# Substitutions in a nanobody against a transposase helix-turn-helix domain

The target is a Bacillota protein annotated as containing a putative transposase helix-turn-helix domain, and this sequence may be just one domain of it: MIRSIKVRLEPNNKQKTALFGSAGVARWAYNWALEQQEANYKKGGTFIKDGELRKRLTALKQNDPNYQWLYQYSNNITKQAIKDACEAYKKFFKGQARKPRFKSKKRSKPSFYHDTAKIKFRDTHVYLEKVGWVRLSE

The starting nanobody is: EVQLVESGGGLVQAGESLRLSCAASGSLSSFPIAGWYRQPPGKQREGVAAINADGKPSYAESVKGRFAISKANAKNTVYLQMNSLRPEDTAVYYCKVMRGFRDYWGQGTQVTVSS

Modelled complex:
Amino acid sequence: MIRSIKVRLEPNNKQKTALFGSAGVARWAYNWALEQQEANYKKGGTFIKDGELRKRLTALKQNDPNYQWLYQYSNNITKQAIKDACEAYKKFFKGQARKPRFKSKKRSKPSFYHDTAKIKFRDTHVYLEKVGWVRLSE
Amino acid sequence: EVQLVESGGGLVQAGESLRLSCAASGSLSSFPIAGWYRQPPGKQREGVAAINADGKPSYAESVKGRFAISKANAKNTVYLQMNSLRPEDTAVYYCKVMRGFRDYWGQGTQVTVSS
């Protein structure tokens, strides 16, 4: 039986910066992917698979200094955000949902996904990639 | 909404230096990334340098060691110091800032390096 638990973190100031930065990257990547879809649709193009958008973002990170800041964050954050955006846009294409809205800092709660294979627990701490060992509260 | 105004372009001889400035109408510290692009004659626009909110710079390989990006938050200005200029550095240079997924561009300033 699979169960879930909710735990509260007590990050230090550096870790808070990294965690909120990670949430901002997730929002950025989600919106970037929607913009890619919208621009392509306006040119008469077909739906873009998330794998293709991930390749495009990887190329930007490798070739454009203005995207190198993304290396400070886990690739899984952008990977999942792009996937979520593409799934939302596909539902719109199929008539199953309204056109997805861009996320804003004011309307969106800060959140992101982390690869479960990279999450580690030790005593009263949890390890998060690119953030370090974060203290748990109770 | 942000407005960007570039200045400092011009004609120089190879080996000389030039300093570009980009003044932002809003608080520059509120942007995660600010940077410079250039478009050489007949070629696609390419990234040159970027500086993040923490002041960490990144550079294209072709300019590394010759160009230096910096910012002055008190003046809402991003700078590109271009040293040891070469004819292949001839281009229109554009300032860009990113807020969320949106890019804001200046109108560009011409840099011409004569041999």

Numbering is sequential along each chain, not an antibody scheme. Every structure and binding outcome here is computed, and none is measured.

The nanobody starts with Ile33, Tyr37, Ala50 and Ser58 gathered around the target's Asp64–Trp69 stretch. In CDR3, Phe101 rests on target Trp28, Asn31, Glu35 and Phe102, while Arg102 forms a salt bridge with that glutamate. Each step is compared with the incumbent, the best design so far.

## Step 1: G35E

Predicted affinity for G35E is sharply down. Gly35, in CDR1, only grazes target Asn66, and the glutamate variant has no reliable pose. There may be no room for a side chain here.

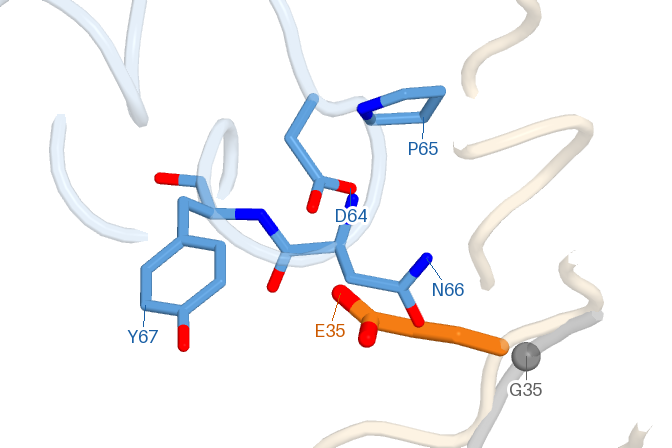
G35E overlaid on the earlier pose near target Asp64 to Tyr67, with the old side chain gray, the new one orange and target residues blue. Here and below, any dashes link polar atoms that lie close in one sampled model; the text follows the consensus of the predictions, so the two can differ.

## Step 2: P32F

For P32F, the prediction is enhanced binding. Pro32 in CDR1 has no steady target contact, whereas phenylalanine lies against target Trp69, plausibly burying exposed aromatic surface. This becomes the incumbent.

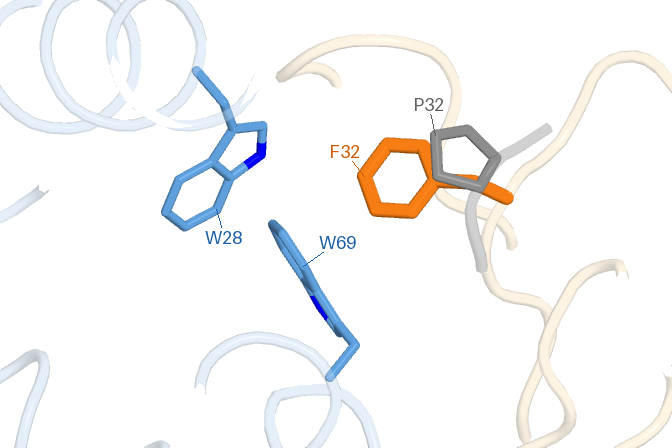
P32F with target Trp28 and Trp69.

## Step 3: P57I

The P57I variant's predicted affinity stays about level with the incumbent. This CDR2 position goes from no steady contact to brushing target Gln68, apparently too little to matter. Proline stays.

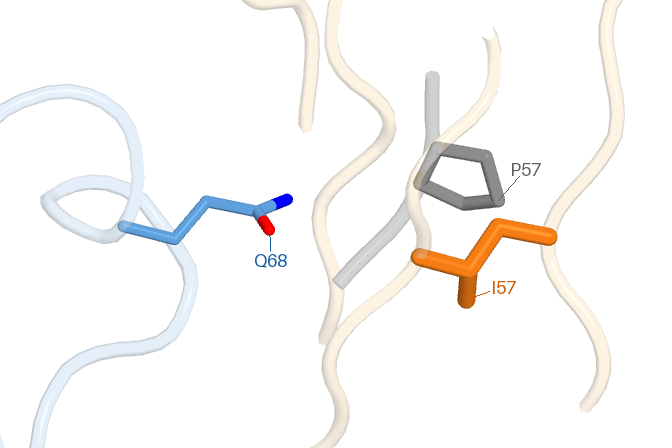
P57I with target Gln68.

## Step 4: S58K

Introduce S58K and you get no real shift in predicted binding. Ser58 in CDR2 touches target Pro65 and hydrogen-bonds to Gln68, while lysine only leans on Gln68. Binder Phe101 gains target Gly21, Gly24 and Val25, but Met98 loses Trp28 and Tyr67, and Gly100 loses its backbone bond to Trp28. These changes may cancel, and serine stays.

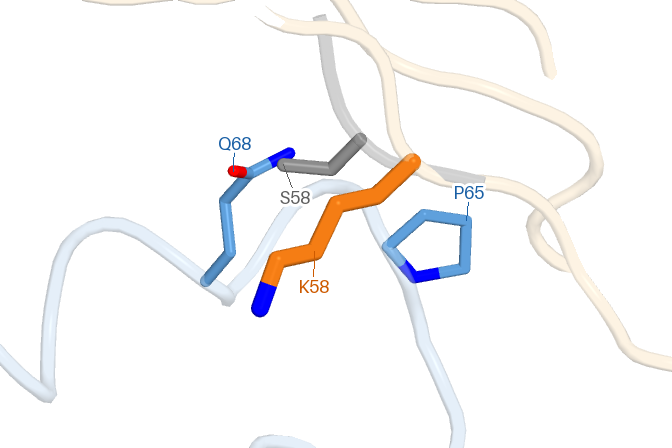
S58K with target Pro65 and Gln68.

## Step 5: G35Q

Against the incumbent, G35Q is predicted to be far worse. Glycine's light touch on target Asn66 again gives way to no dependable pose. Glutamine is neutral, so charge alone is unlikely to explain the glutamate result.

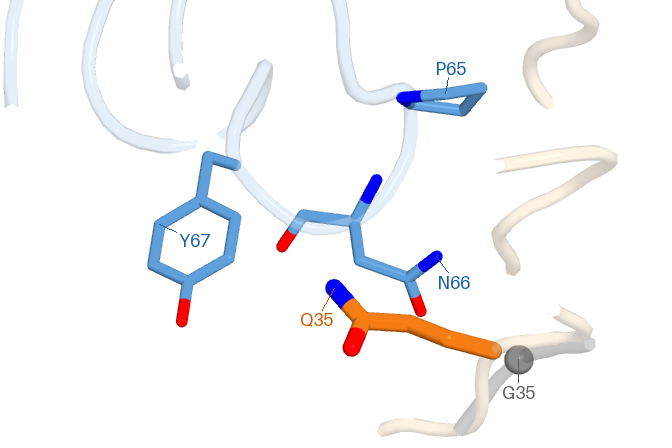
G35Q overlaid on the earlier pose near target Pro65, Asn66 and Tyr67.

## Step 6: S58A+D103K

Under S58A+D103K, the predicted interaction is strongly disfavoured. Alanine removes the hydroxyl that bonds to target Gln68, and lysine reverses the charge of a CDR3 residue that skims target Tyr67. No convincing complex emerges, and the two effects cannot be separated.

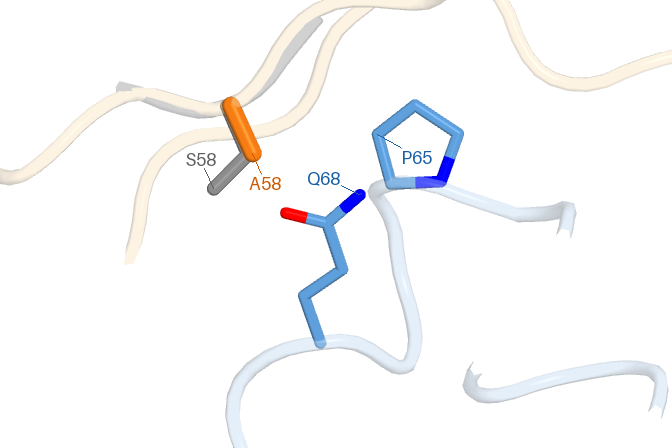
S58A overlaid on the earlier pose near target Pro65 and Gln68.

## Step 7: F101R

Computed affinity for F101R is far down. In the incumbent, this CDR3 ring sits against target Trp28, Asn31 and Phe102, and with arginine the pose is uncertain. This arrangement seems to rely on that aromatic packing.

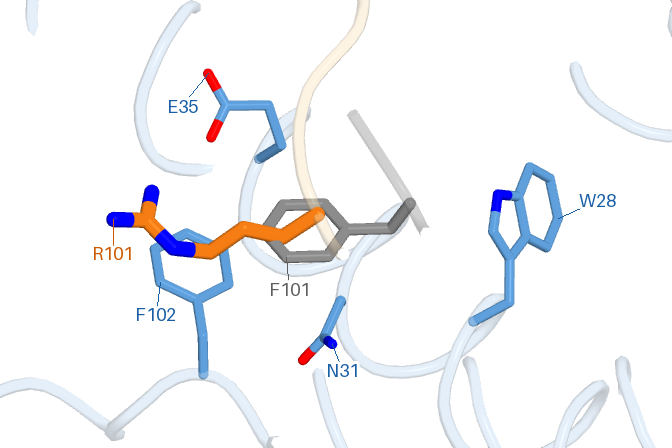
F101R with target Trp28, Asn31, Glu35 and Phe102.

## Step 8: G35Y

The predicted call on G35Y is greatly reduced binding. Tyrosine also yields no trustworthy pose where glycine grazes target Asn66. Acidic, neutral and aromatic replacements faring alike points to crowding.

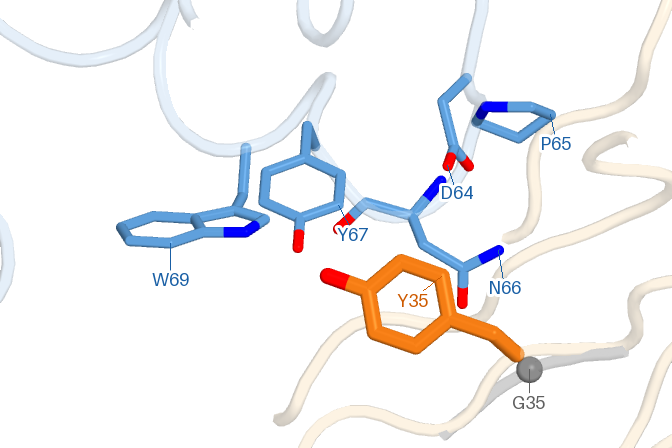
G35Y overlaid on the earlier pose near target Asp64 to Tyr67 and Trp69.

## Step 9: S58V

The S58V variant's affinity is expected to roughly match the incumbent's. Valine cannot make serine's hydrogen bond and only brushes target Pro65 and Gln68. Binder Tyr37 and Ala50 lose packing on target Asn66, but Tyr37 reaches Pro65, Gly35's backbone bonds to Asn66, and Lys96 forms a salt bridge with Asp64. Serine stays, though its hydroxyl looks dispensable.

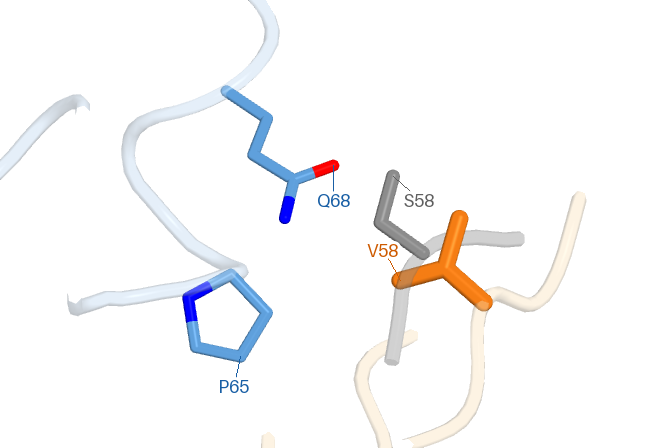
S58V with target Pro65 and Gln68.

## Step 10: K96G

Make K96G and you get a steep decline in predicted binding. Lys96, at the base of CDR3, rests on target Asn66, and with glycine no pose is secure. Lost packing or a looser loop could be responsible.

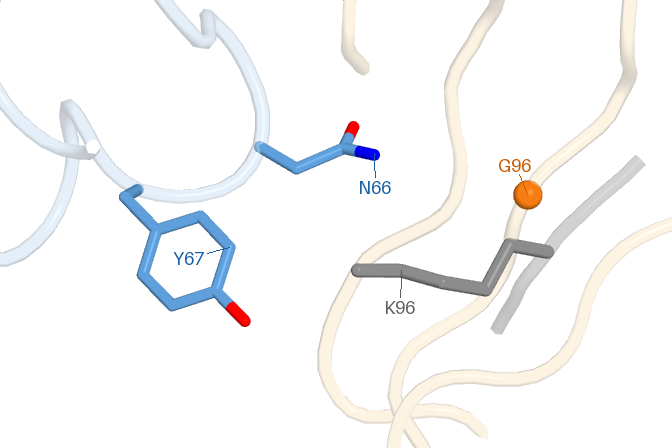
K96G with target Asn66 and Tyr67.

## Step 11: N52T+F101R

Compared with the incumbent, N52T+F101R is predicted to bind better. Asn52 in CDR2 only grazes target Gln72, whereas threonine's small, branched, hydroxyl-bearing side chain packs against Trp69 and hydrogen-bonds to Tyr73. Arg101 keeps only target Phe102 among the ring's partners.

The pose shifts. Binder Ile33 gains target Trp28, and the backbones of framework Trp36 and Val48 bond to Asn66. Binder Ala50 and Ser58 leave target Pro65, and Met98 leaves Trp28.

Since F101R alone fares so badly, Thr52 appears to make arginine acceptable, perhaps by supporting a pose less reliant on the ring. N52T alone is untested. Both carry forward.

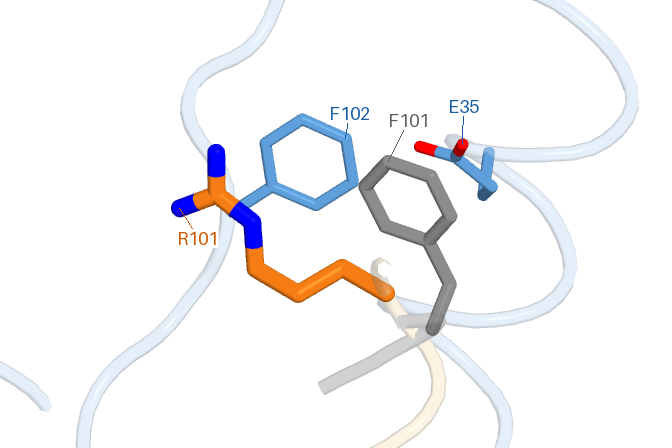
F101R with target Glu35 and Phe102, the old binder overlaid on the new pose.

## Step 12: F31Y

With F31Y, the modelled interaction is disfavoured. Phe31 in CDR1 lies on target Gly24, Val25 and Trp28, but tyrosine holds no steady contact, so its hydroxyl may suit this nonpolar patch poorly. Binder Ile33 trades target Trp28 for Asn66, and Ser58 regains Pro65 and its Gln68 bond, while Val48 and Ala49 lose backbone bonds to Asn66. Phenylalanine stays.

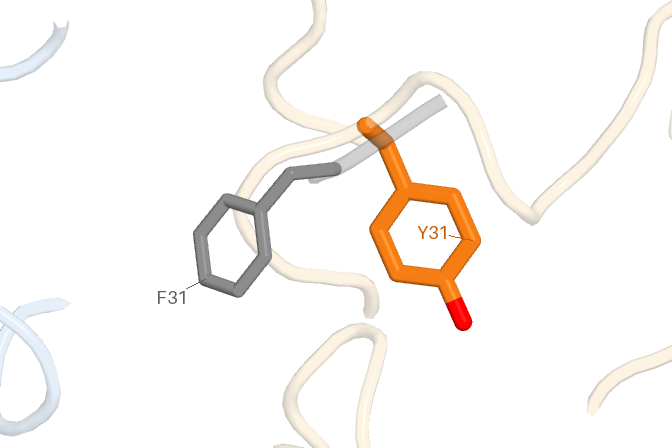
F31Y, with the old binder overlaid on the new pose and no target residue close enough to draw.

## Step 13: F31Q

Predicted affinity for F31Q is down heavily. Replacing the ring on target Gly24, Val25 and Trp28 with a polar amide leaves no reliable pose. Both variants here suggest a preference for a nonpolar side chain.

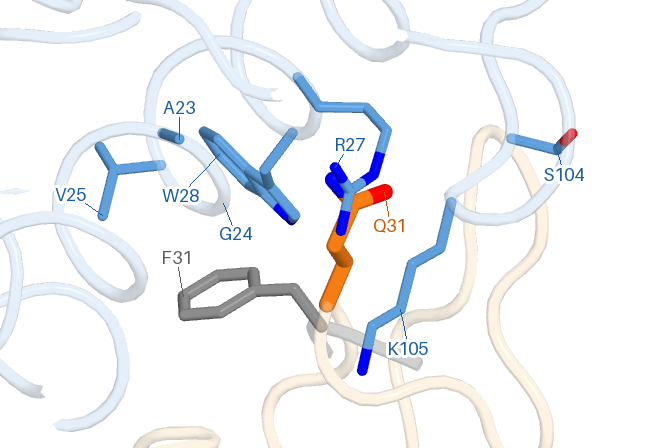
F31Q overlaid on the earlier pose near target Gly24, Val25, Arg27 and Trp28.

## Step 14: G35L+D54L

For G35L+D54L, the prediction is much weaker binding. Leu35 adds bulk beside target Asn66, while Leu54 replaces a CDR2 aspartate that touches target Gly21 and hydrogen-bonds to Tyr73. The complex cannot be placed with confidence. Crowding at binder position 35 could suffice, so D54L's own effect is unknown.

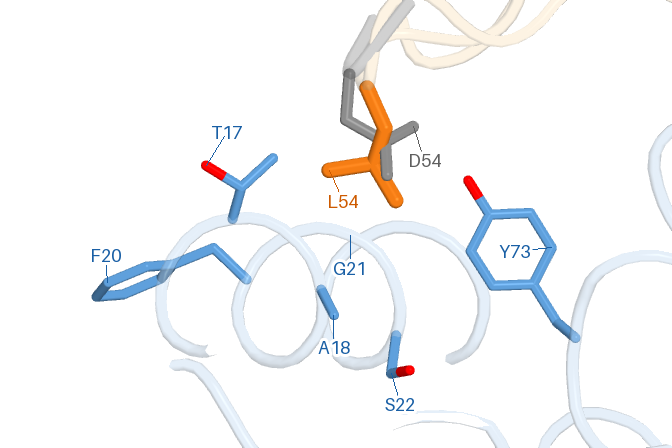
D54L overlaid on the earlier pose near target Thr17, Gly21 and Tyr73.

## Step 15: P57I

This time, the P57I variant's predicted affinity rises above the incumbent's. Both residues make a backbone hydrogen bond to target Gln72, and binder Asp54 gains packing on Tyr73. Removing proline's constraint may let CDR2 settle in the shifted pose, though the contacts explain little. Neutral in step 3, the substitution now carries forward.

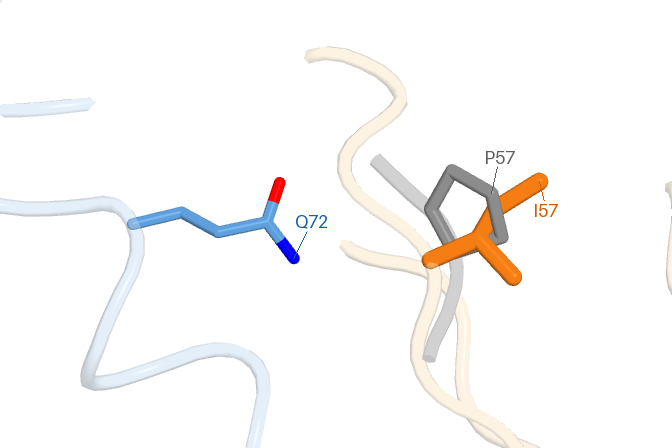
P57I with target Gln72.

## Step 16: F32Q

Introduce F32Q and predicted binding falls steeply. Phe32 now spans target Gly24, Val25 and Trp69, whereas glutamine merely skims Arg27 and Trp28. Binder Ile33 also loses target Trp28, and Thr52's hydrogen bond and Asp54's packing with Tyr73 disappear. The ring seems to brace both CDR1 and CDR2, and it stays.

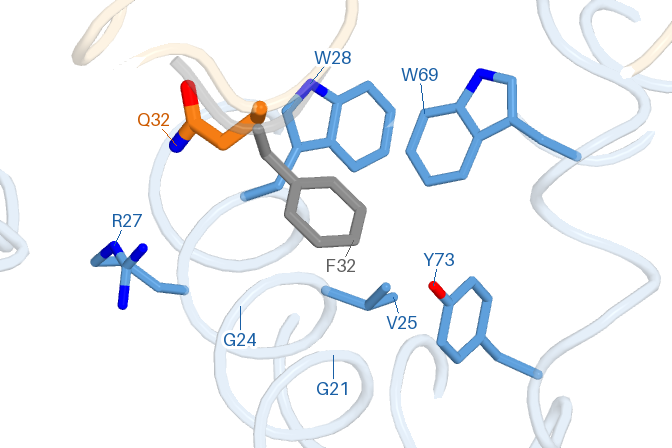
F32Q with target Gly24, Val25, Arg27, Trp28, Trp69 and Tyr73.

## Step 17: R99V

Set against the incumbent, R99V is computed to be about equivalent. Arg99 in CDR3 brushes target Trp28 and Asn31, and valine brushes only Trp28. The position looks peripheral, and arginine stays.

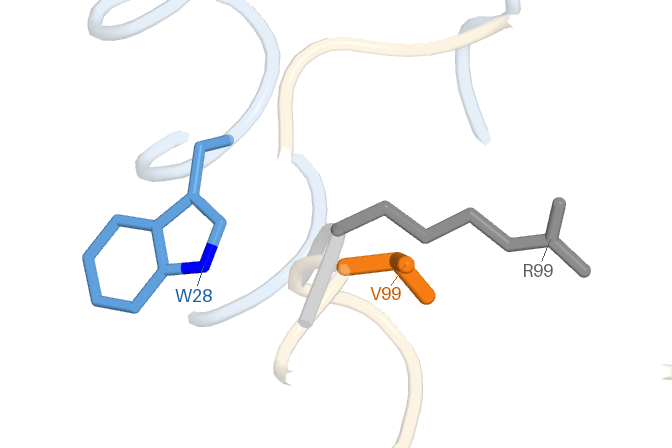
R99V with target Trp28.

## The resulting design

The best design is the one from step 15, carrying P32F+N52T+P57I+F101R. Its interface is confidently modelled, and it is predicted to bind far better than the start.

Its sequence is: EVQLVESGGGLVQAGESLRLSCAASGSLSSFFIAGWYRQPPGKQREGVAAITADGKISYAESVKGRFAISKANAKNTVYLQMNSLRPEDTAVYYCKVMRGRRDYWGQGTQVTVSS

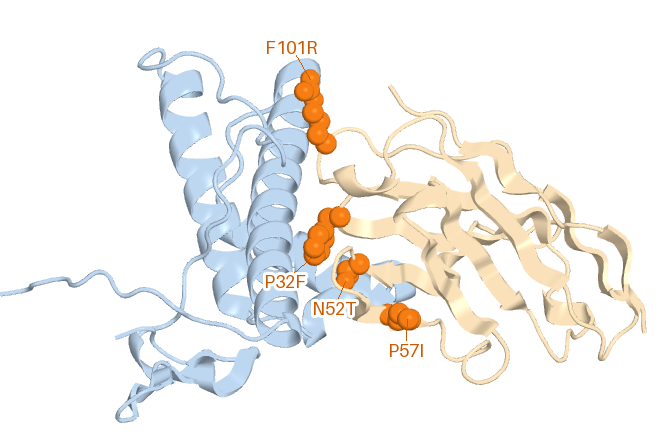
The whole final complex, with the target pale blue, the binder pale orange and side chains that differ from the start as orange spheres.

## What this target wants from a binder

The predictions favour nonpolar cover for the target's helical patch of Gly24, Val25, Trp28 and Trp69, supplied by binder Phe32 and Ile33. They also favour Phe31 over more polar replacements, although it is not among the final design's main contacts.

Target Asn66 takes backbone hydrogen bonds from binder Trp36, Val48 and Ala49, with Tyr37 bonding to neighbouring Asp64. That close approach appears to need glycine at binder position 35, where every replacement tried is much larger and disfavoured. Avoid stripping Lys96 to glycine too.

Target Tyr73 suits short hydrogen-bonding side chains, here binder Thr52 and Asp54, while Ile57's backbone holds target Gln72. Binder positions 58 and 99 tolerate the single substitutions tried without predicted gain. Avoid judging a substitution out of context: Arg101 is favoured only alongside Thr52, and Ile57 only after the pose shifts.